A binder for this site faces a mixed chemical problem: it must cover a patch of largely nonpolar helical surface while accommodating the acidic and basic side chains around it. The target is a nuclear transport factor 2 family protein from Alphaproteobacteria, possibly a single domain of it, and the binder is a 63-residue minibinder. The structures here are modeled, so read every effect on binding as a prediction rather than a measurement.

Target sequence: MAANAEAFIQTILGMVKNRDYAGIPDIIAPGAVLHTPRHFKPITDIRHFAAVLLMVPQVIEGFHYSRTWAQGDTALMEFKGTIDGKLIHGLDIFVLDDDNRASELTVFLRPTSAHAILGEAEDKLILAELARRKAGTPPTQSE

Starting design: DEDEDEDFEGLTPRGRRLVRRFTRRARRNIAAFKDPEDRAYLRKFLRKIARALKKYLRRAARN

The binder meets the target with two helices and their connecting loop. Its Phe22, Ile30, Leu42, Phe45 and Ile49 surround target Met55, its loop residue Phe33 lies by target Tyr21 and Pro25, and the later part of its second helix covers target Ile117. Charged binder residues pair with the target's Arg47, Glu61 and Asp84. The starting design is the first running best.

## Design 1: D38N

Binder Asp38, in the second helix, forms a salt bridge with target Arg47. With D38N, the design ranks worse than the start.

Asn38 only grazes the target's Pro25 and Arg47, and the neighboring salt bridges from binder Asp35 and Glu37 to Arg47 also disappear. The amide keeps the shape of aspartate but lacks its charge, and it probably offers the arginine too little in exchange.

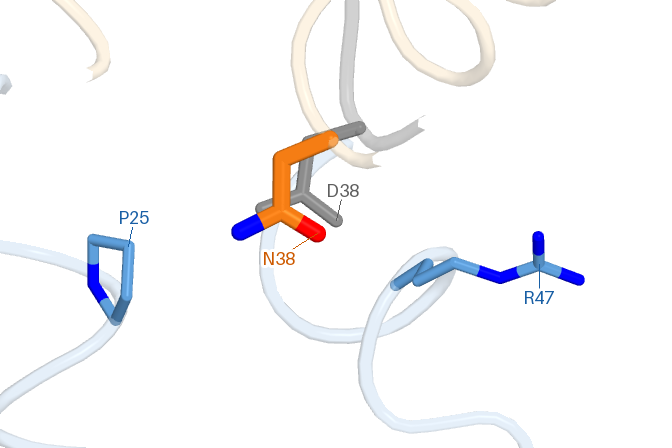
D38N beside target Pro25 and Arg47, with the old side chain in gray, the new one in orange and the target's residues in blue. Only one of the repeated predictions is pictured each time, with dashes for its possible hydrogen bonds; the description keeps to bonds found in a majority of the models.

## Design 2: L18K

In the first helix, binder Leu18 rests against target Glu61 and Asp84. Predicted affinity falls sharply with L18K.

Lys18 forms salt bridges with these acids, but binder Arg21 loses its own to Glu61. The lysine may merely compete with an existing partner, while paying to shed water in a place that a nonpolar side chain occupies more cheaply.

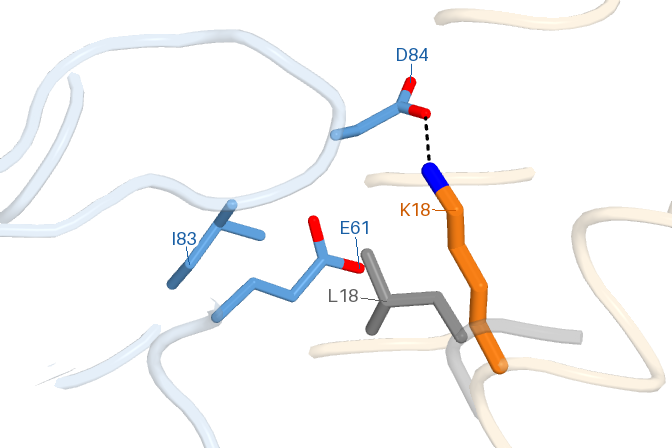
L18K with target Glu61, Ile83 and Asp84.

## Design 3: K48E/Y56Q

Both replacements are in the binder's second helix, where Lys48 lies along target Ala121 and Leu125, and Tyr56 covers target Ile117. This design scores below the running best.

Glu48 keeps the old contacts and adds a salt bridge to target Lys124, while Gln56 still reaches Ile117. Binder Tyr41 loses touch with target Leu125. Giving up an aromatic ring over Ile117 could cost more than an exposed ion pair returns, though the two replacements cannot be judged separately.

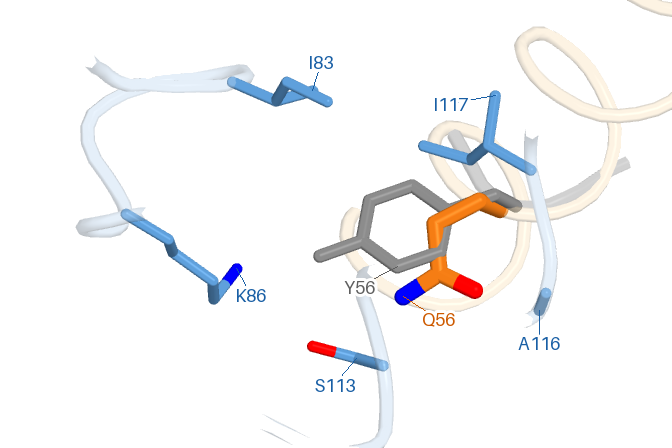
Y56Q among target Ile83, Lys86, Ser113, Ala116 and Ile117.

## Design 4: N29Q

Near the end of the first helix, binder Asn29 touches target Tyr21 and Leu54 and hydrogen bonds to target Gln58. N29Q gives a better predicted binder and becomes the running best.

Gln29 stays against Tyr21 and Leu54, but its hydrogen bond now goes to the backbone of target Arg19. The extra methylene apparently lets the amide reach this loop. A backbone group is generally less mobile than a side chain, which may make it a steadier partner.

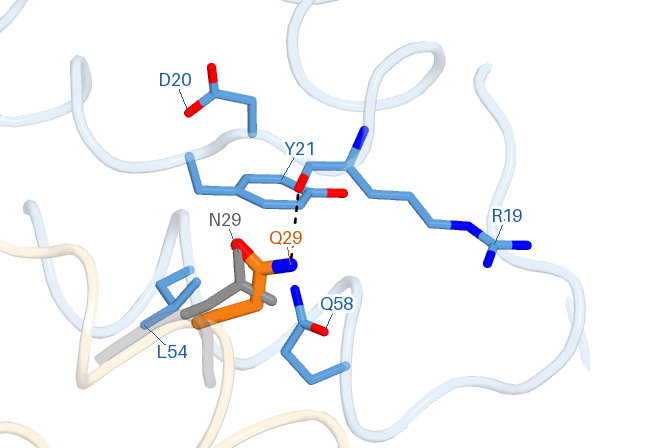
N29Q with target Arg19, Asp20, Tyr21, Leu54 and Gln58.

## Design 5: R25S/E37Y

Binder Arg25 hydrogen bonds to the backbone of target Gln58, and binder Glu37 pairs with target Arg47. Replacing them together gives a design that ranks worse than the running best.

Ser25 still hydrogen bonds to Gln58, and Tyr37 lies against Arg47 and hydrogen bonds to it. However, binder Asp35 loses its salt bridge to Arg47, and binder Ala26 loses contact with target Met55 and Gln58. Weaker charge pairing or a looser first helix could be responsible.

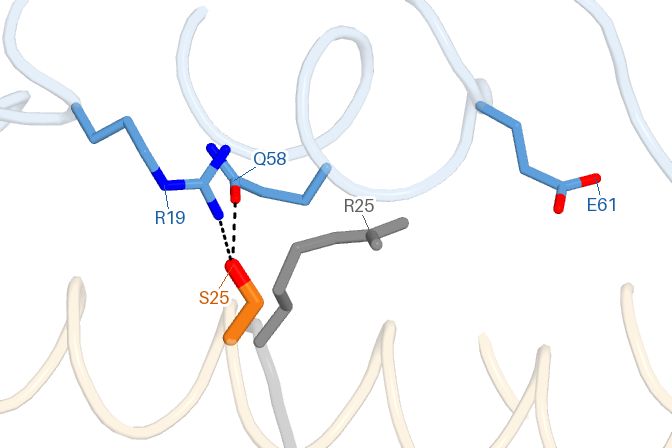
R25S near target Arg19, Gln58 and Glu61.

## Design 6: L18I/A40R

In the running best, binder Leu18 touches target Asp84, while Ala40 in the second helix has no lasting contact with the target. Predicted affinity rises with L18I/A40R, and the pair is carried forward alongside N29Q.

Ile18 still meets Asp84, and Arg40 finds no consistent partner. Elsewhere, binder Tyr41 gains target Glu129 and binder Tyr56 gains target Ser113, while binder Phe45 leaves target His48. The binder may settle a little differently, but the contacts do not clearly explain the gain or assign it to either replacement.

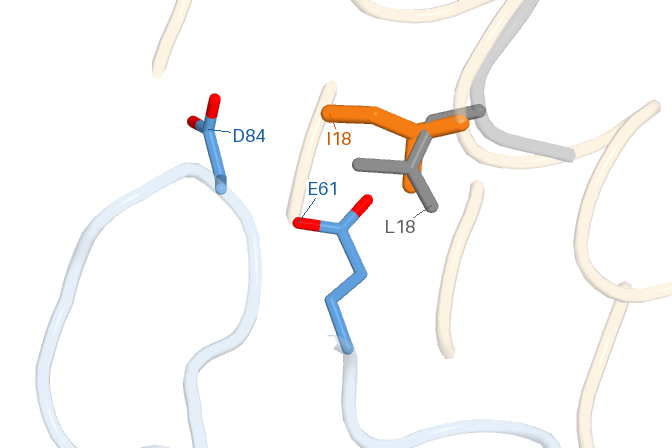
L18I beside target Glu61 and Asp84.

## Design 7: Q29W/I30M

Binder Gln29 now hydrogen bonds to the backbone of target Arg19 and Tyr21 and lies against Tyr21 and Leu54. Its neighbor Ile30 touches target Met55. The Q29W/I30M design scores far below the running best.

The model cannot place this binder reliably, so there are no new contacts to interpret. Tryptophan is much bulkier than glutamine and cannot reproduce its amide bonding, while methionine trades a compact branched side chain for a long flexible one. Either might upset the fit.

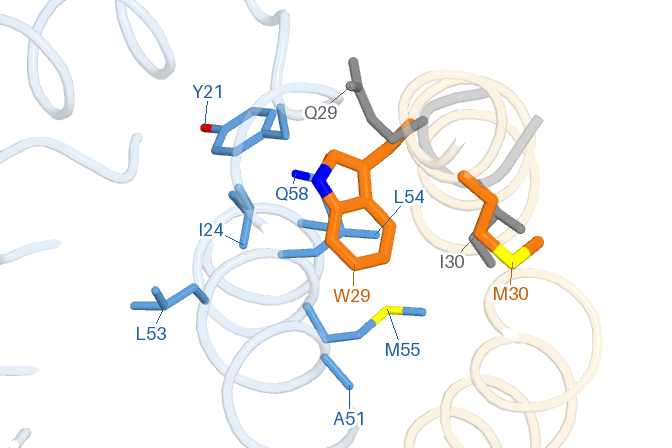
Q29W/I30M laid onto the earlier design's pose, near target Tyr21, Ile24, Ala51, Leu54, Met55 and Gln58.

## Design 8: I49Y

Binder Ile49 sits in the nonpolar center, among target Met55, Val59 and Ala121. The I49Y variant is a poorer predicted binder than the running best.

Tyr49 reaches target Leu118 and hydrogen bonds to target Glu122, but gives up Val59. Binder Tyr41 also loses its hydrogen bond to target His48. The larger ring probably shifts the second helix enough to outweigh what it adds.

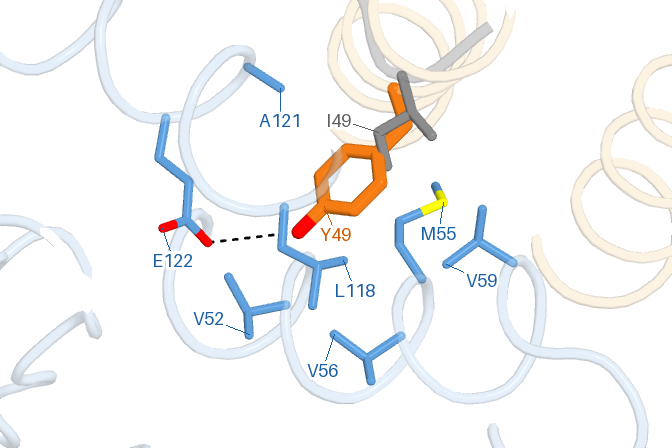
I49Y among target Val52, Met55, Val56, Val59, Leu118, Ala121 and Glu122.

## Design 9: A60R

Near the binder's C terminus, Ala60 only brushes target Asp84. A60R leaves predicted affinity about where it was, and the running best stands.

Arg60 forms a salt bridge with Asp84 and a hydrogen bond to its backbone, but also lies against the positively charged target Lys86. Attraction and repulsion may roughly cancel at this edge.

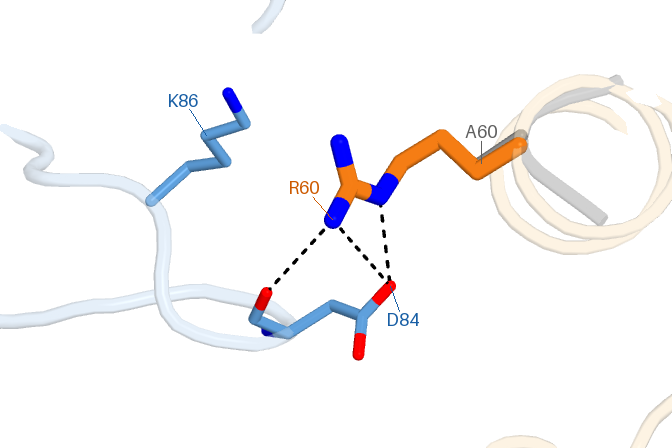
A60R with target Asp84 and Lys86.

## Design 10: K55P

Binder Lys55, in the second helix, makes a salt bridge with target Glu120. With proline here, the design ranks worse.

Pro55 has only a glancing contact with target Lys124, and across the interface binder Phe22 loses target Met55 and Gln58. Proline removes the charge and cannot donate the backbone hydrogen bond that a helix needs, so distortion probably adds to the cost of the lost salt bridge.

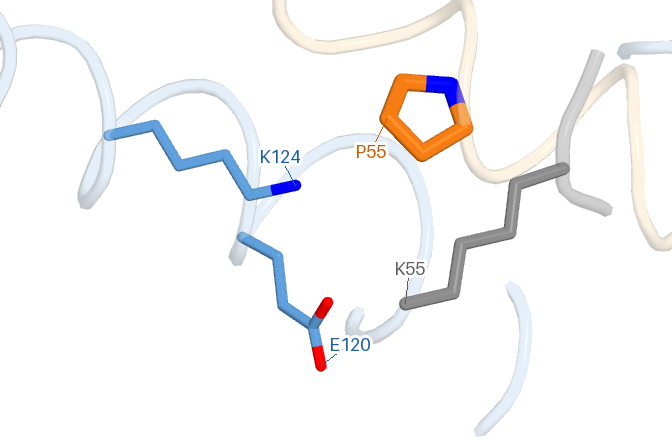
K55P near target Glu120 and Lys124.

## Design 11: I30M/L53R

Binder Ile30 contacts target Met55, and binder Leu53 contacts target Ile117. Predicted affinity falls steeply when both are replaced.

No trustworthy arrangement of the complex emerges. Arginine would bring a charge into a largely nonpolar contact, a plausible cause. Yet I30M is also present in design 7, which ends the same way, and since it is never tested alone it remains a suspect without being the proven cause.

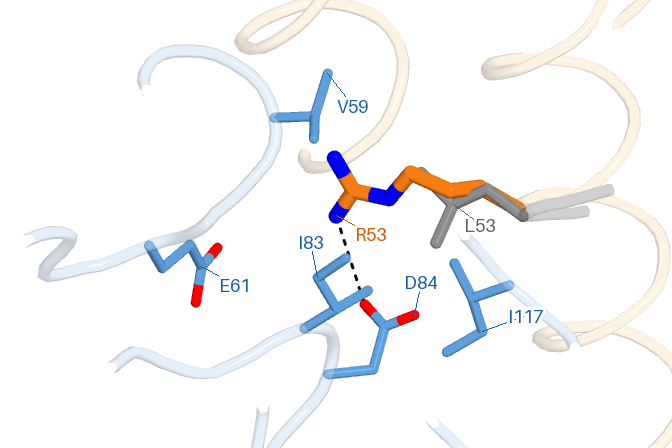
L53R near target Val59, Glu61, Ile83, Asp84 and Ile117.

## Design 12: R27N

Binder Arg27 lies in the first helix and does not consistently reach the target. The R27N design scores about level with the running best and is not kept.

Asn27 likewise stays out of the interface, although binder Lys44 loses contact with target Leu125. This position seems to contribute little to predicted binding.

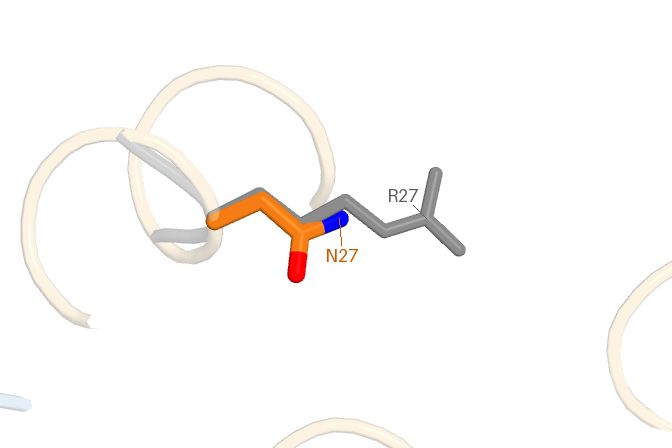
R27N, with no target residue close enough to be drawn.

## Design 13: D38L/K48R

Binder Asp38 pairs with target Arg47, and binder Lys48 runs along target Ala121, Lys124 and Leu125. D38L/K48R ranks about the same as the running best, which stays in place.

Leu38 lies against Arg47, and Arg48 keeps Ala121 and Leu125. Binder Asp35 loses its salt bridge, while binder Phe33 gains target Ile24. Both replacements could be neutral, or their effects could offset each other.

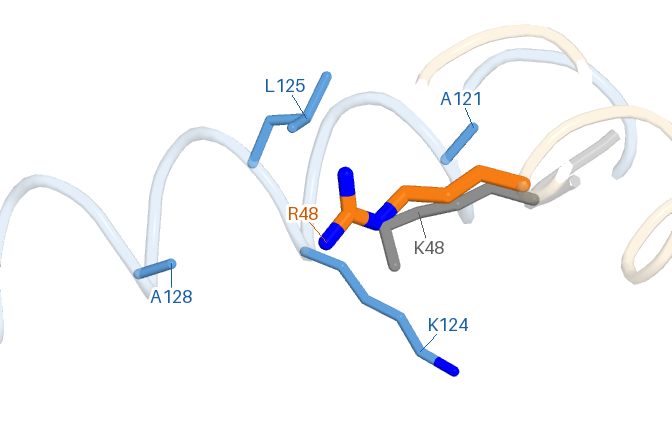
K48R with target Ala121, Lys124, Leu125 and Ala128.

## Design 14: F22Y/F33R

Binder Phe22 covers target Met55, Gln58 and Val59, while Phe33 in the loop nestles against target Tyr21, Ala22, Pro25 and Leu54. This design is a much poorer predicted binder.

Tyr22 loses Met55, Arg33 retains only Pro25, and binder Tyr41 loses its hydrogen bond to target His48. Both replacements add polarity where a plain aromatic ring meets nonpolar surface. F33R is the more drastic change, but its share of the loss is unknown.

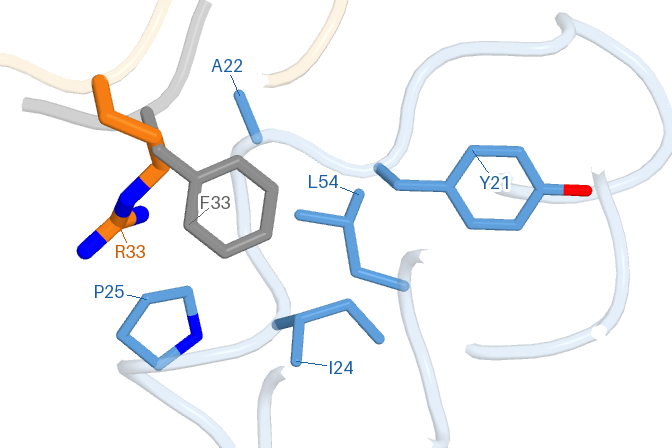
F33R with target Tyr21, Ala22, Ile24, Pro25 and Leu54.

## Design 15: D38L

Here the only residue replaced is binder Asp38, the salt bridge partner of target Arg47. Predicted affinity is essentially unchanged, and the replacement is not carried forward.

Leu38 again lies against Arg47, and binder Phe33 again picks up target Ile24. The match with design 13 suggests that K48R is roughly neutral there. The charge at position 38 also appears dispensable: leucine may compensate through nonpolar contact with the arginine, whereas the asparagine of design 1, tested in the starting design, supplies neither charge nor much packing.

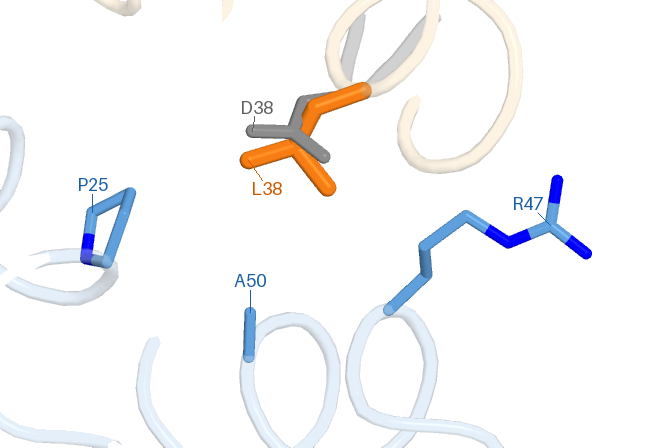
D38L beside target Pro25, Arg47 and Ala50.

## Design 16: E37D/L46F

In the running best, binder Glu37 only skims target Arg47, and binder Leu46 makes marginal contact with target Met55. E37D/L46F scores below the running best.

Asp37 remains at the fringe of Arg47, while Phe46 makes fuller contact with Met55. However, binder Tyr41 and Lys44 lose their interactions with target Glu129. The added ring may crowd the center, or aspartate may support the helix less well than glutamate.

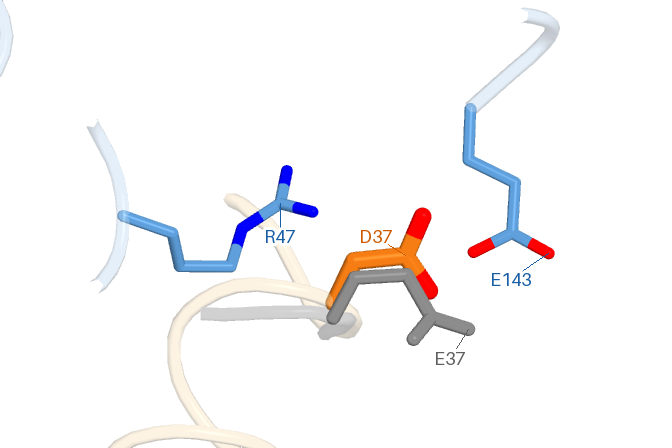
E37D near target Arg47 and Glu143.

## The overall best

The best is design 6, which carries L18I/N29Q/A40R. It ranks far better than the start, and its interface is modeled with confidence.

Final design: DEDEDEDFEGLTPRGRRIVRRFTRRARRQIAAFKDPEDRRYLRKFLRKIARALKKYLRRAARN

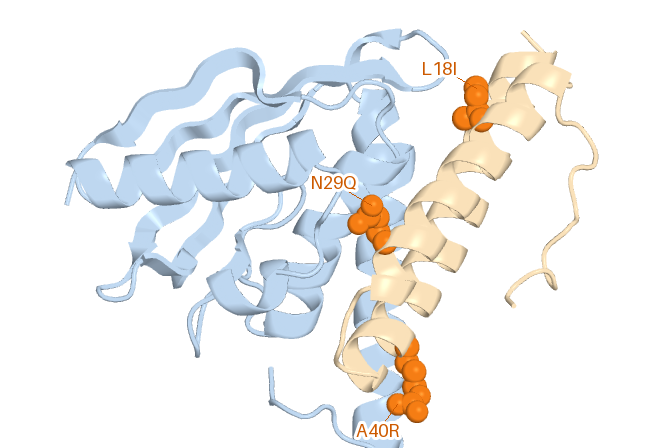
The whole final complex, with the target in pale blue, the binder in pale orange and the side chains that differ from the start as orange spheres.

## What this target wants

The predictions favor a nonpolar center: binder Phe22, Ile30, Leu42, Phe45 and Ile49 around target Met55, Phe33 against target Tyr21 and Pro25, and Leu53 and Tyr56 over target Ile117. Designs that add bulk or polarity here fare worse, although only I49Y is tested alone. Binder Tyr41, Leu42 and Phe45 are never varied, so their importance rests on modeled contacts.

At the rim, the clearest preference is glutamine at binder position 29, long enough to hydrogen bond to the target backbone at Arg19 and Tyr21. Position 18 favors a branched nonpolar side chain over lysine, despite the nearby acids. Position 38 accepts aspartate or leucine against target Arg47, and Lys55 suits target Glu120. Positions 27, 48 and 60 appear to tolerate some change.

The predictions argue against asparagine at position 38, proline within the second helix and, less certainly, methionine at position 30. They also discourage adding salt bridges for their own sake, since those introduced at positions 18, 48 and 60 come with no gain in predicted affinity.